Engineer: The target is an Immunity protein 30 domain-containing protein: MITFRKLIGDINKNQESDQQSPLEVWFESVLDVPIDSLAVEDLCRAIRQKVCIEQLMPRVLAVLTEDPLAGEYYDGELIASLSTLGNGDLKNSKDVFFEIKKIINKIDTSDLDSELKSDVLKISK

The starting minibinder has 84 residues: SEPVERIFNKVLEKLPLEKMKKLIELLEKLGRKEDAEVVKEVLSILENGDEGKVRPSKFARMLRKAQDIFDTYYDKLMEFIKQQ

Co-folded model of the target and the binder:
């Protein structure tokens, strides 16, 4: 099973251990979670931190296939996270991201709030 | 609607209001006006008890932005506080 620990290794062992940032504490908490099993909240945070994007995209596709408006705290949180990615972040993920865009393009935007509409349009272009 | 305290604790992971104030000071010193305004808006909502006056989804987005800013500047913030 693919995990962040297998992809990155034990980077956290090189730090001063008496003061970890909240981000480092969170990353330790997900290091050994199979990427294909990441909860939506952790998937969103990993995307925003641009960690292992290539390996995250199949999990993103699986989640969006089940619920295009997937989110932990609000509908569309996963889409909002994806909207933070640029072309360089996705260069090795074009085929999977194309499938993601197909799902997102089918969303009826007439009922979405303005922020989510903006996120959807950003990704669709 | 979801209790704002649960979202706050989950998203910002115990970022005390005092550190938010210092983060604002640091961001302004660095010329990061847009980032500073995000943190100021979150701080204002929390200090005034206005959590219920903002749509839950909008406030969650603001907290996520503040979380990302805090994550980005954490090391500089800790050095900034230490030198005070």

What does the site look like?

Analyst: Every structure and binding effect here is computed rather than measured. The target presents an acidic patch (D113, E115, D119), loop tyrosines Y73 and Y74, nearby acids E41, E72 and E77, basic R45 and R48, and nonpolar P22 and L23. Binder helix 4 spans most of this surface, while helix 1 reaches target Y73 and E41.

Engineer: Does Q67I reduce binding to the target?

Analyst: Yes, predicted binding falls. Binder Q67, on helix 4, hydrogen-bonds to target R48, which isoleucine cannot do. The binder also loses salt bridges to target E77 and R45 and packing against P22. The starting design remains the current lead.

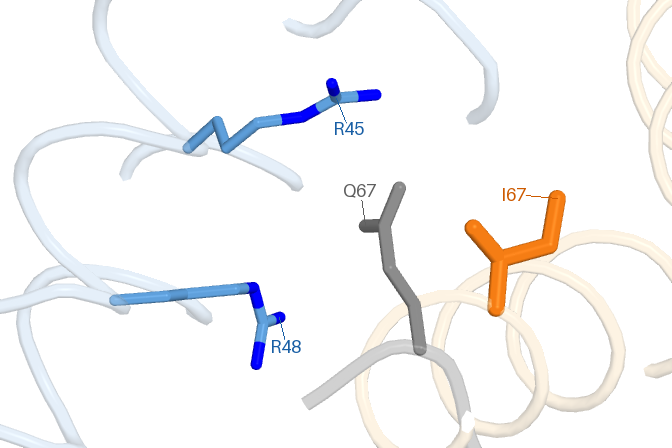
Q67I near target R45 and R48, with the old side chain gray, the new one orange and target residues blue. Each close-up shows one of several predicted models, with close polar atoms joined by dashes; the text follows the consensus of the predictions, so the two can differ.

Engineer: Is R61N expected to increase affinity?

Analyst: No, a large decrease is expected. Binder R61, on helix 4, lies against target Y74 and E115 and pairs with D119. The candidate has no reliable placement, possibly because asparagine lacks the reach and charge this acidic patch suits.

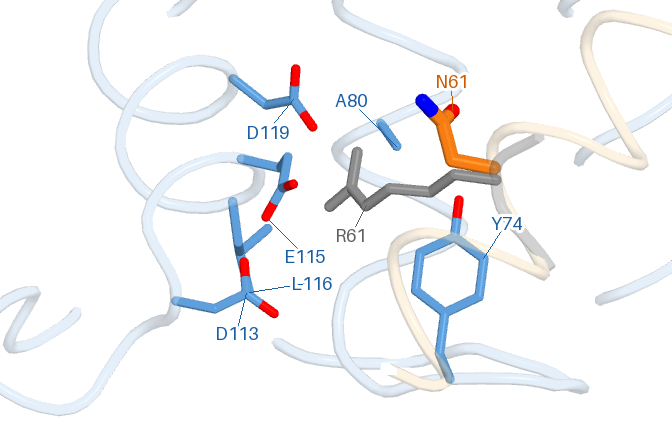
R61N laid onto the earlier design's pose, near target Y74, E115 and D119.

Engineer: Does K10Y/Q67G make the binder stick better?

Analyst: No, modelled binding is much worse, and the binding mode is uncertain. The mutations remove the salt bridge from K10, on binder helix 1, to target E41, along with the hydrogen bond to target R48. Glycine may also loosen the helix, but neither mutation can be blamed alone.

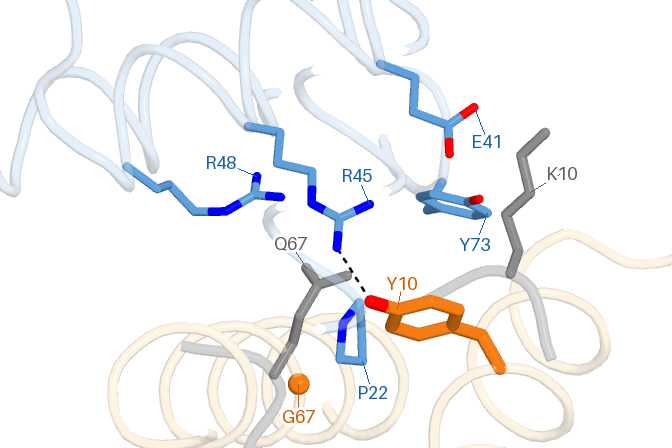
K10Y/Q67G with target E41, R45, R48 and Y73.

Engineer: Does K58T/R64K weaken binding?

Analyst: No, predicted binding rises greatly, making this the current lead. On binder helix 4, K58 only grazes target E115, whereas threonine hydrogen-bonds to it. Binder K64 keeps arginine's contacts with target E41 and Y73, loses the bridge to E77 and stays near the like-charged R48. The new hydrogen bond may help, though the two effects are not separated.

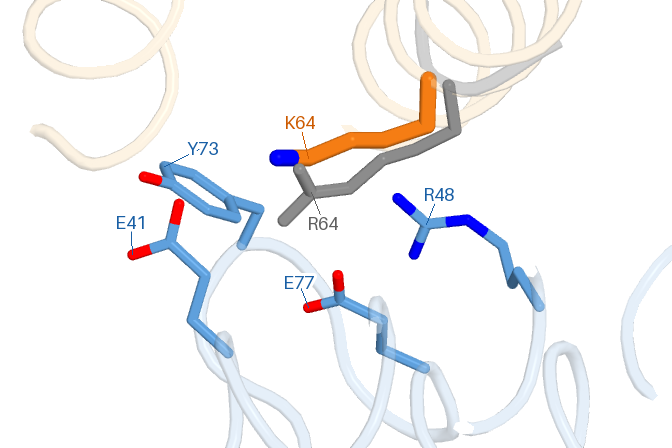
R64K among target E41, R48, Y73 and E77.

Engineer: Should A60Q/D68E raise affinity?

Analyst: No, a steep drop is expected. On binder helix 4, A60 rests against target Y74, and D68 packs and pairs with target R48. Both replacements are longer and might crowd these contacts, but there is no dependable structure to confirm that.

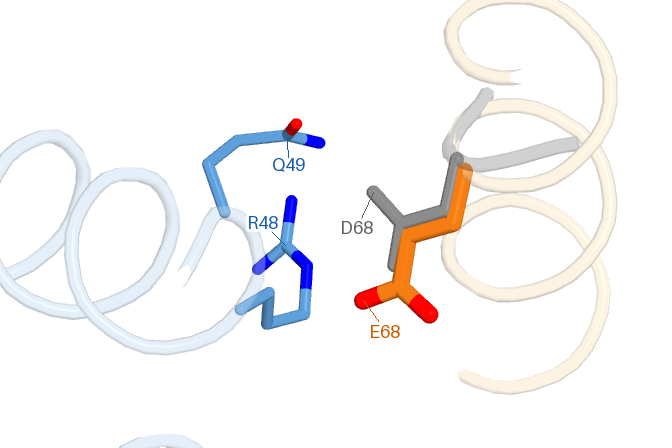
D68E laid onto the earlier design's pose, beside target R48 and Q49.

Engineer: Does K14V give a better grip?

Analyst: No, computed binding stays roughly where it was. Binder K14, on helix 1, has no consistent partner in the current lead. Valine touches target P22, apparently to little effect, and is not kept.

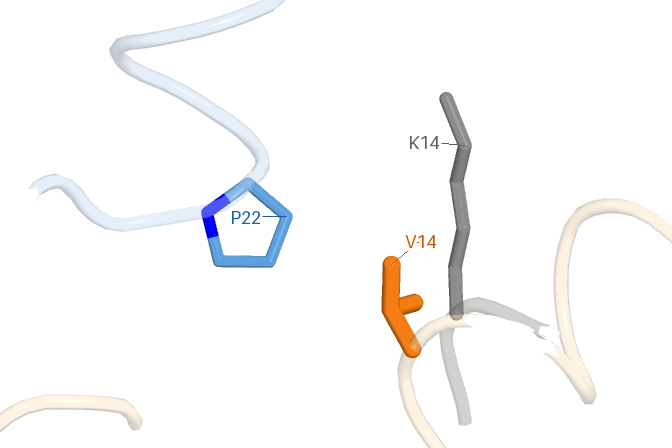
K14V beside target P22.

Engineer: Does K10R/R61K reduce binding?

Analyst: Yes, it is predicted to fall sharply. Binder R10 bridges to target E72 as well as E41, and rests on target Y73 where lysine made a hydrogen bond. Binder K61 pairs with target D113 and E115 instead of E115 and D119. The binder shifts, and its R6 loses a bridge to target E72. The new pairings may come at the cost of overall fit.

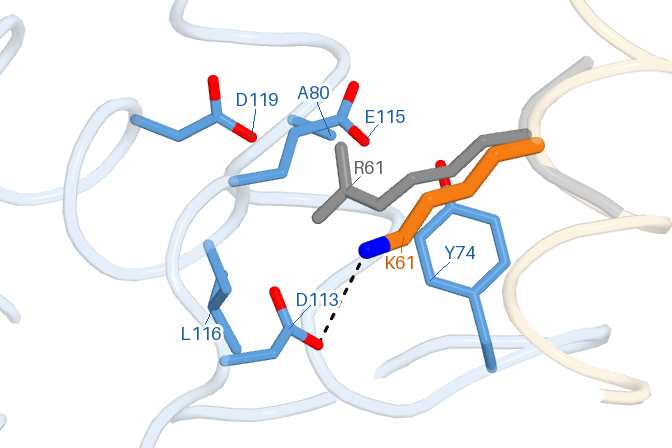
R61K near target Y74, D113, E115 and D119.

Engineer: Is D71E expected to strengthen binding?

Analyst: No, a large loss is expected. Binder D71, on helix 4, sits against target L23 and pairs with target R45. Glutamate keeps the charge, yet the candidate finds no convincing position, suggesting that the extra length fits poorly.

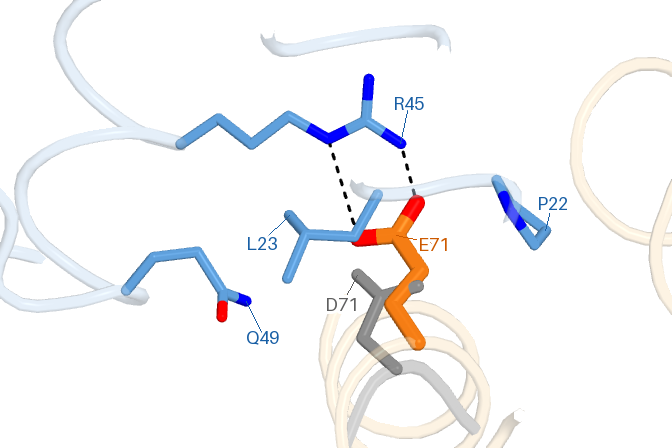
D71E with target P22, L23, R45 and Q49.

Engineer: Does R61W help the binder stick?

Analyst: No, predicted binding is far worse, with no clear docking arrangement. Tryptophan cannot replace the arginine's salt bridges to target E115 and D119. As with asparagine, the missing positive charge is a plausible cause.

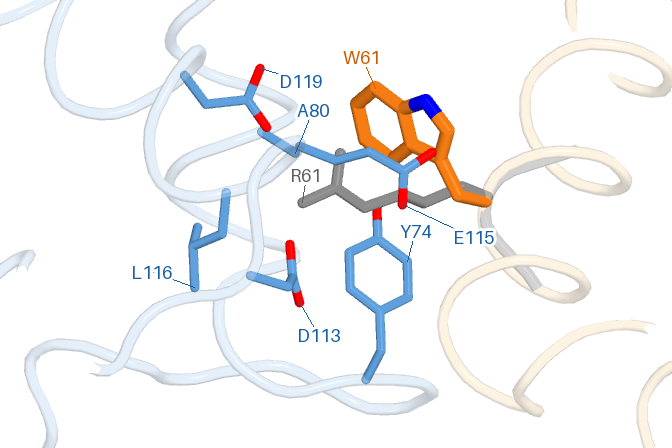
R61W laid onto the earlier design's pose, near target Y74, E115 and D119.

Engineer: Does T58S cost any binding?

Analyst: No, modelled binding holds. Serine keeps the hydrogen bond to target E115, so threonine's methyl group seems dispensable. The current lead retains T58.

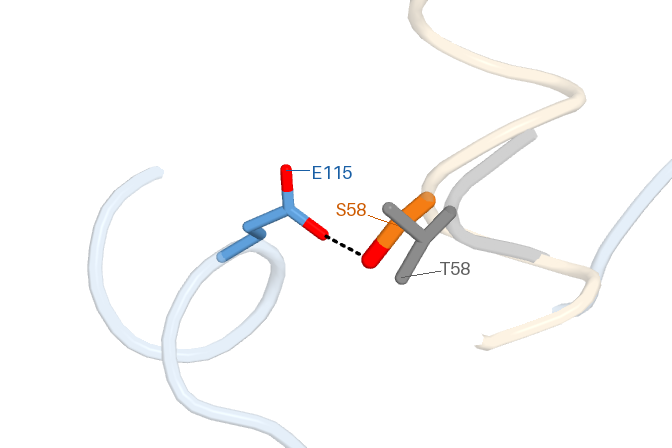
T58S beside target E115.

Engineer: Is I7L expected to increase affinity?

Analyst: Yes, a large increase is expected, and this becomes the current lead. Both side chains reach from binder helix 1 to target Y73. Binder S57 now meets target Y74, while binder Q67 stops packing against target R45. Leucine's different branching may seat the helices better, though the contacts hardly explain so large a gain.

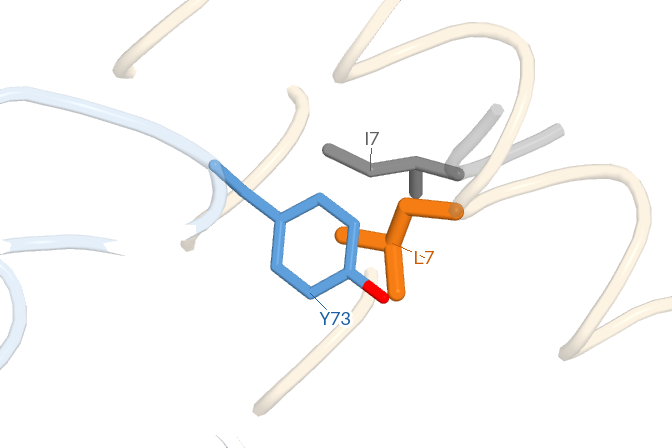
I7L against target Y73.

Engineer: Does K64L make the binder hold on better?

Analyst: Yes, predicted binding improves, and the mutation joins the current lead. Lysine pairs with target E41 but sits near positive R48. Leucine gives up that bridge and nestles against target R48, Y73 and E77, while binder Q67 regains its packing with target R45. Better packing and less repulsion probably outweigh the lost bridge.

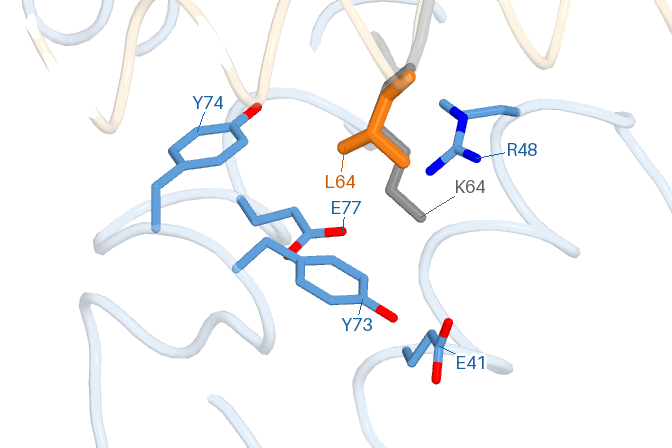
K64L among target E41, R48, Y73 and E77.

Engineer: Does L7M weaken binding?

Analyst: Yes, computed binding declines. Methionine still meets target Y73, but its neighbours rearrange. Binder P3 leaves that ring as V11 joins it, and binder K10 trades its hydrogen bond there for packing and replaces R6 as the partner of target E72. Leucine's shape seems to suit the site better.

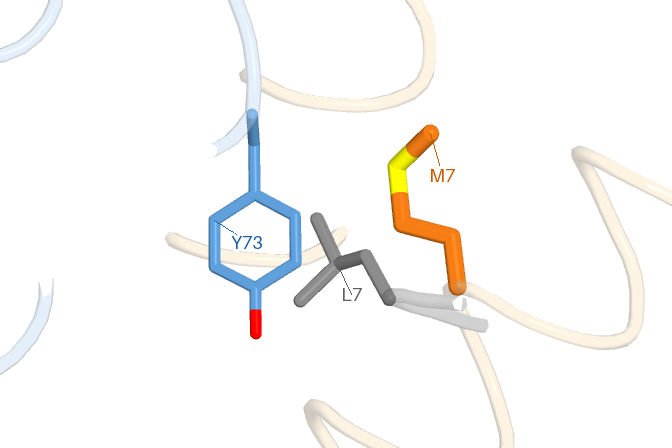
L7M against target Y73.

Engineer: Should R61K/L64H increase affinity?

Analyst: No, little change is expected, and the current lead stands. Binder H64 keeps leucine's packing partners. Binder K61 keeps its packing and the bridge to target D119, losing the one to E115. Lysine therefore appears tolerable here, unlike in K10R/R61K, where the D119 bridge disappears.

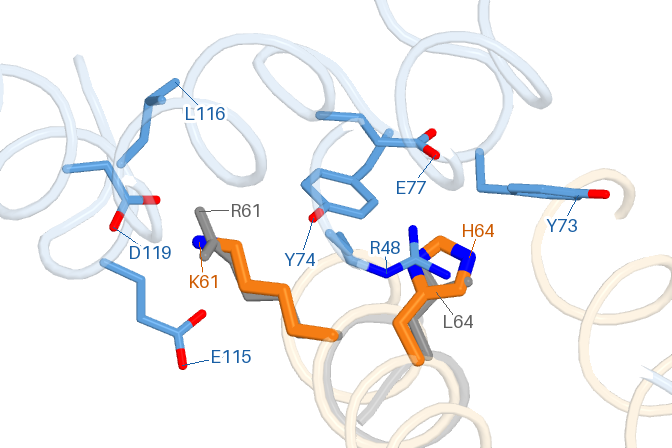
R61K/L64H with target R48, Y73, Y74, E77, E115 and D119.

Engineer: Does K10Q make the binder stick better?

Analyst: No, predicted binding is about level, so lysine stays. Glutamine preserves the hydrogen bond to target Y73 but not the bridge to E41, and binder L64 loses touch with target E77. That bridge seems inessential in this design.

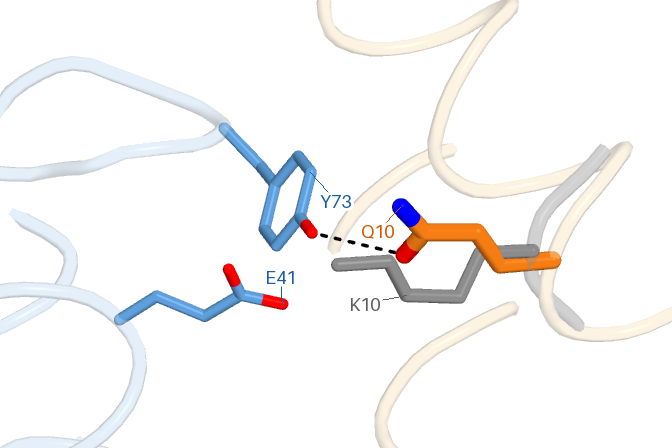
K10Q near target E41 and Y73.

Engineer: Does R6K/D71P reduce binding?

Analyst: Yes, modelled binding drops. Binder K6, on helix 1, loses arginine's bridge to target E72. Binder P71 still touches target L23 but cannot pair with R45, and may strain the helix. Binder D68 gains a hydrogen bond to target Q49, while binder Q67 loses its own to target R48. Either mutation could be responsible.

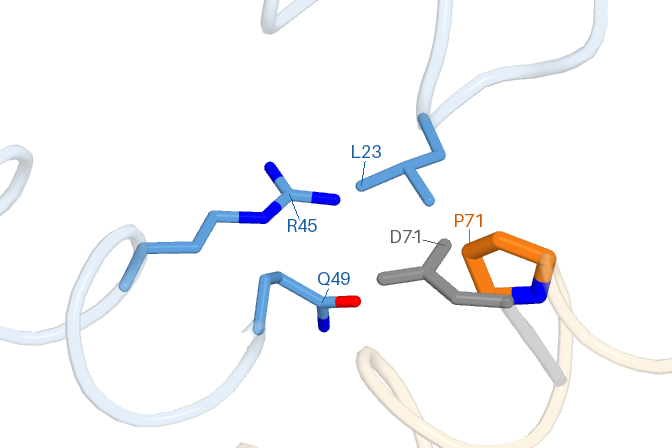
D71P with target L23, R45 and Q49.

Engineer: Is L64M/Y74R expected to improve affinity?

Analyst: No, a large decrease is expected. Binder M64 keeps target Y73 and E77 but exchanges R48 for target Y74. The binder's own Y74, on helix 4, covers target S21 and P22, whereas arginine meets only P22. Binder Q67 also loses target R45 and R48. Poorer packing at either position could contribute.

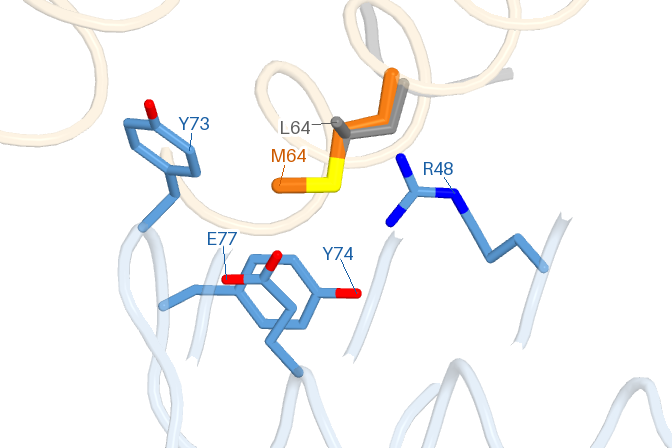
L64M among target R48, Y73, Y74 and E77.

Engineer: Does K76E lower binding?

Analyst: No, predicted binding holds. Neither side chain at this position on binder helix 4 engages the target consistently, which may explain the tolerance, although binder Q67 loses its packing with target R45. The mutation is not kept.

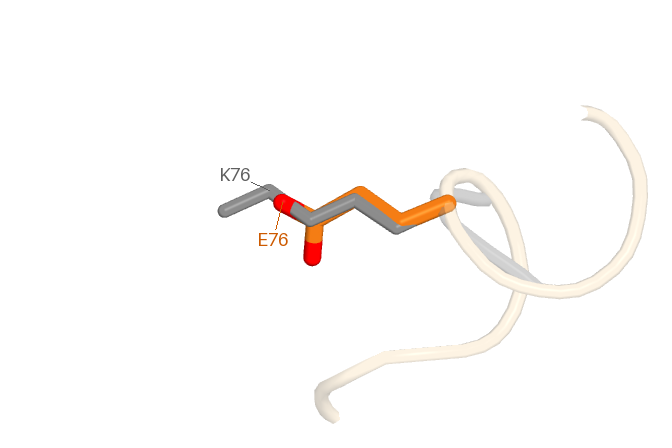
K76E, with no target residue close enough to be drawn.

Engineer: Which candidate is best overall?

Analyst: The one carrying I7L/K58T/R64L, predicted to bind far better than the start: SEPVERLFNKVLEKLPLEKMKKLIELLEKLGRKEDAEVVKEVLSILENGDEGKVRPSTFARMLLKAQDIFDTYYDKLMEFIKQQ

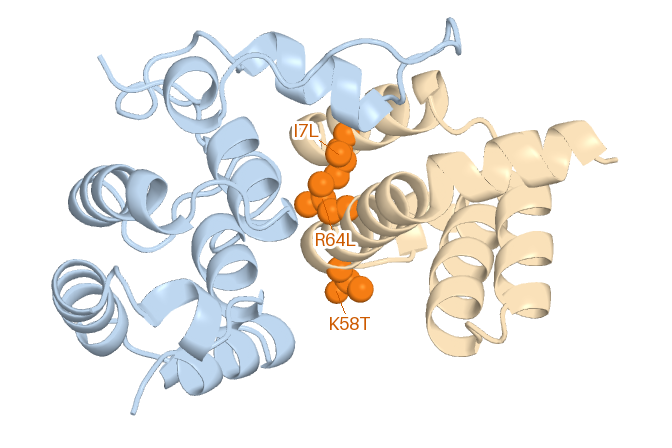
The final complex, with the target pale blue, the binder pale orange and side chains that differ from the start as orange spheres.

Engineer: What does this target want from a binder?

Analyst: The predictions favor close packing around the target's tyrosines: binder L7 against Y73, small A60 against Y74, and leucine at binder 64 among target R48, Y73 and E77, where histidine also seems tolerated. At the acidic patch, they favor a positive side chain at binder 61 that reaches target D119, and possibly a small hydroxyl at 58 for target E115.

Further along helix 4, they favor keeping binder Q67 and D68 for target R48, a short acid at 71 for target R45, and binder Y74 over target S21 and P22. Support for binder A60, D68 and Y74, and for R6 pairing with target E72, comes only from paired mutations. Binder K10Q, K14V and K76E make little predicted difference. The predictions argue against a neutral residue at binder 61, isoleucine at 67, methionine at 7 and a longer acid at 71.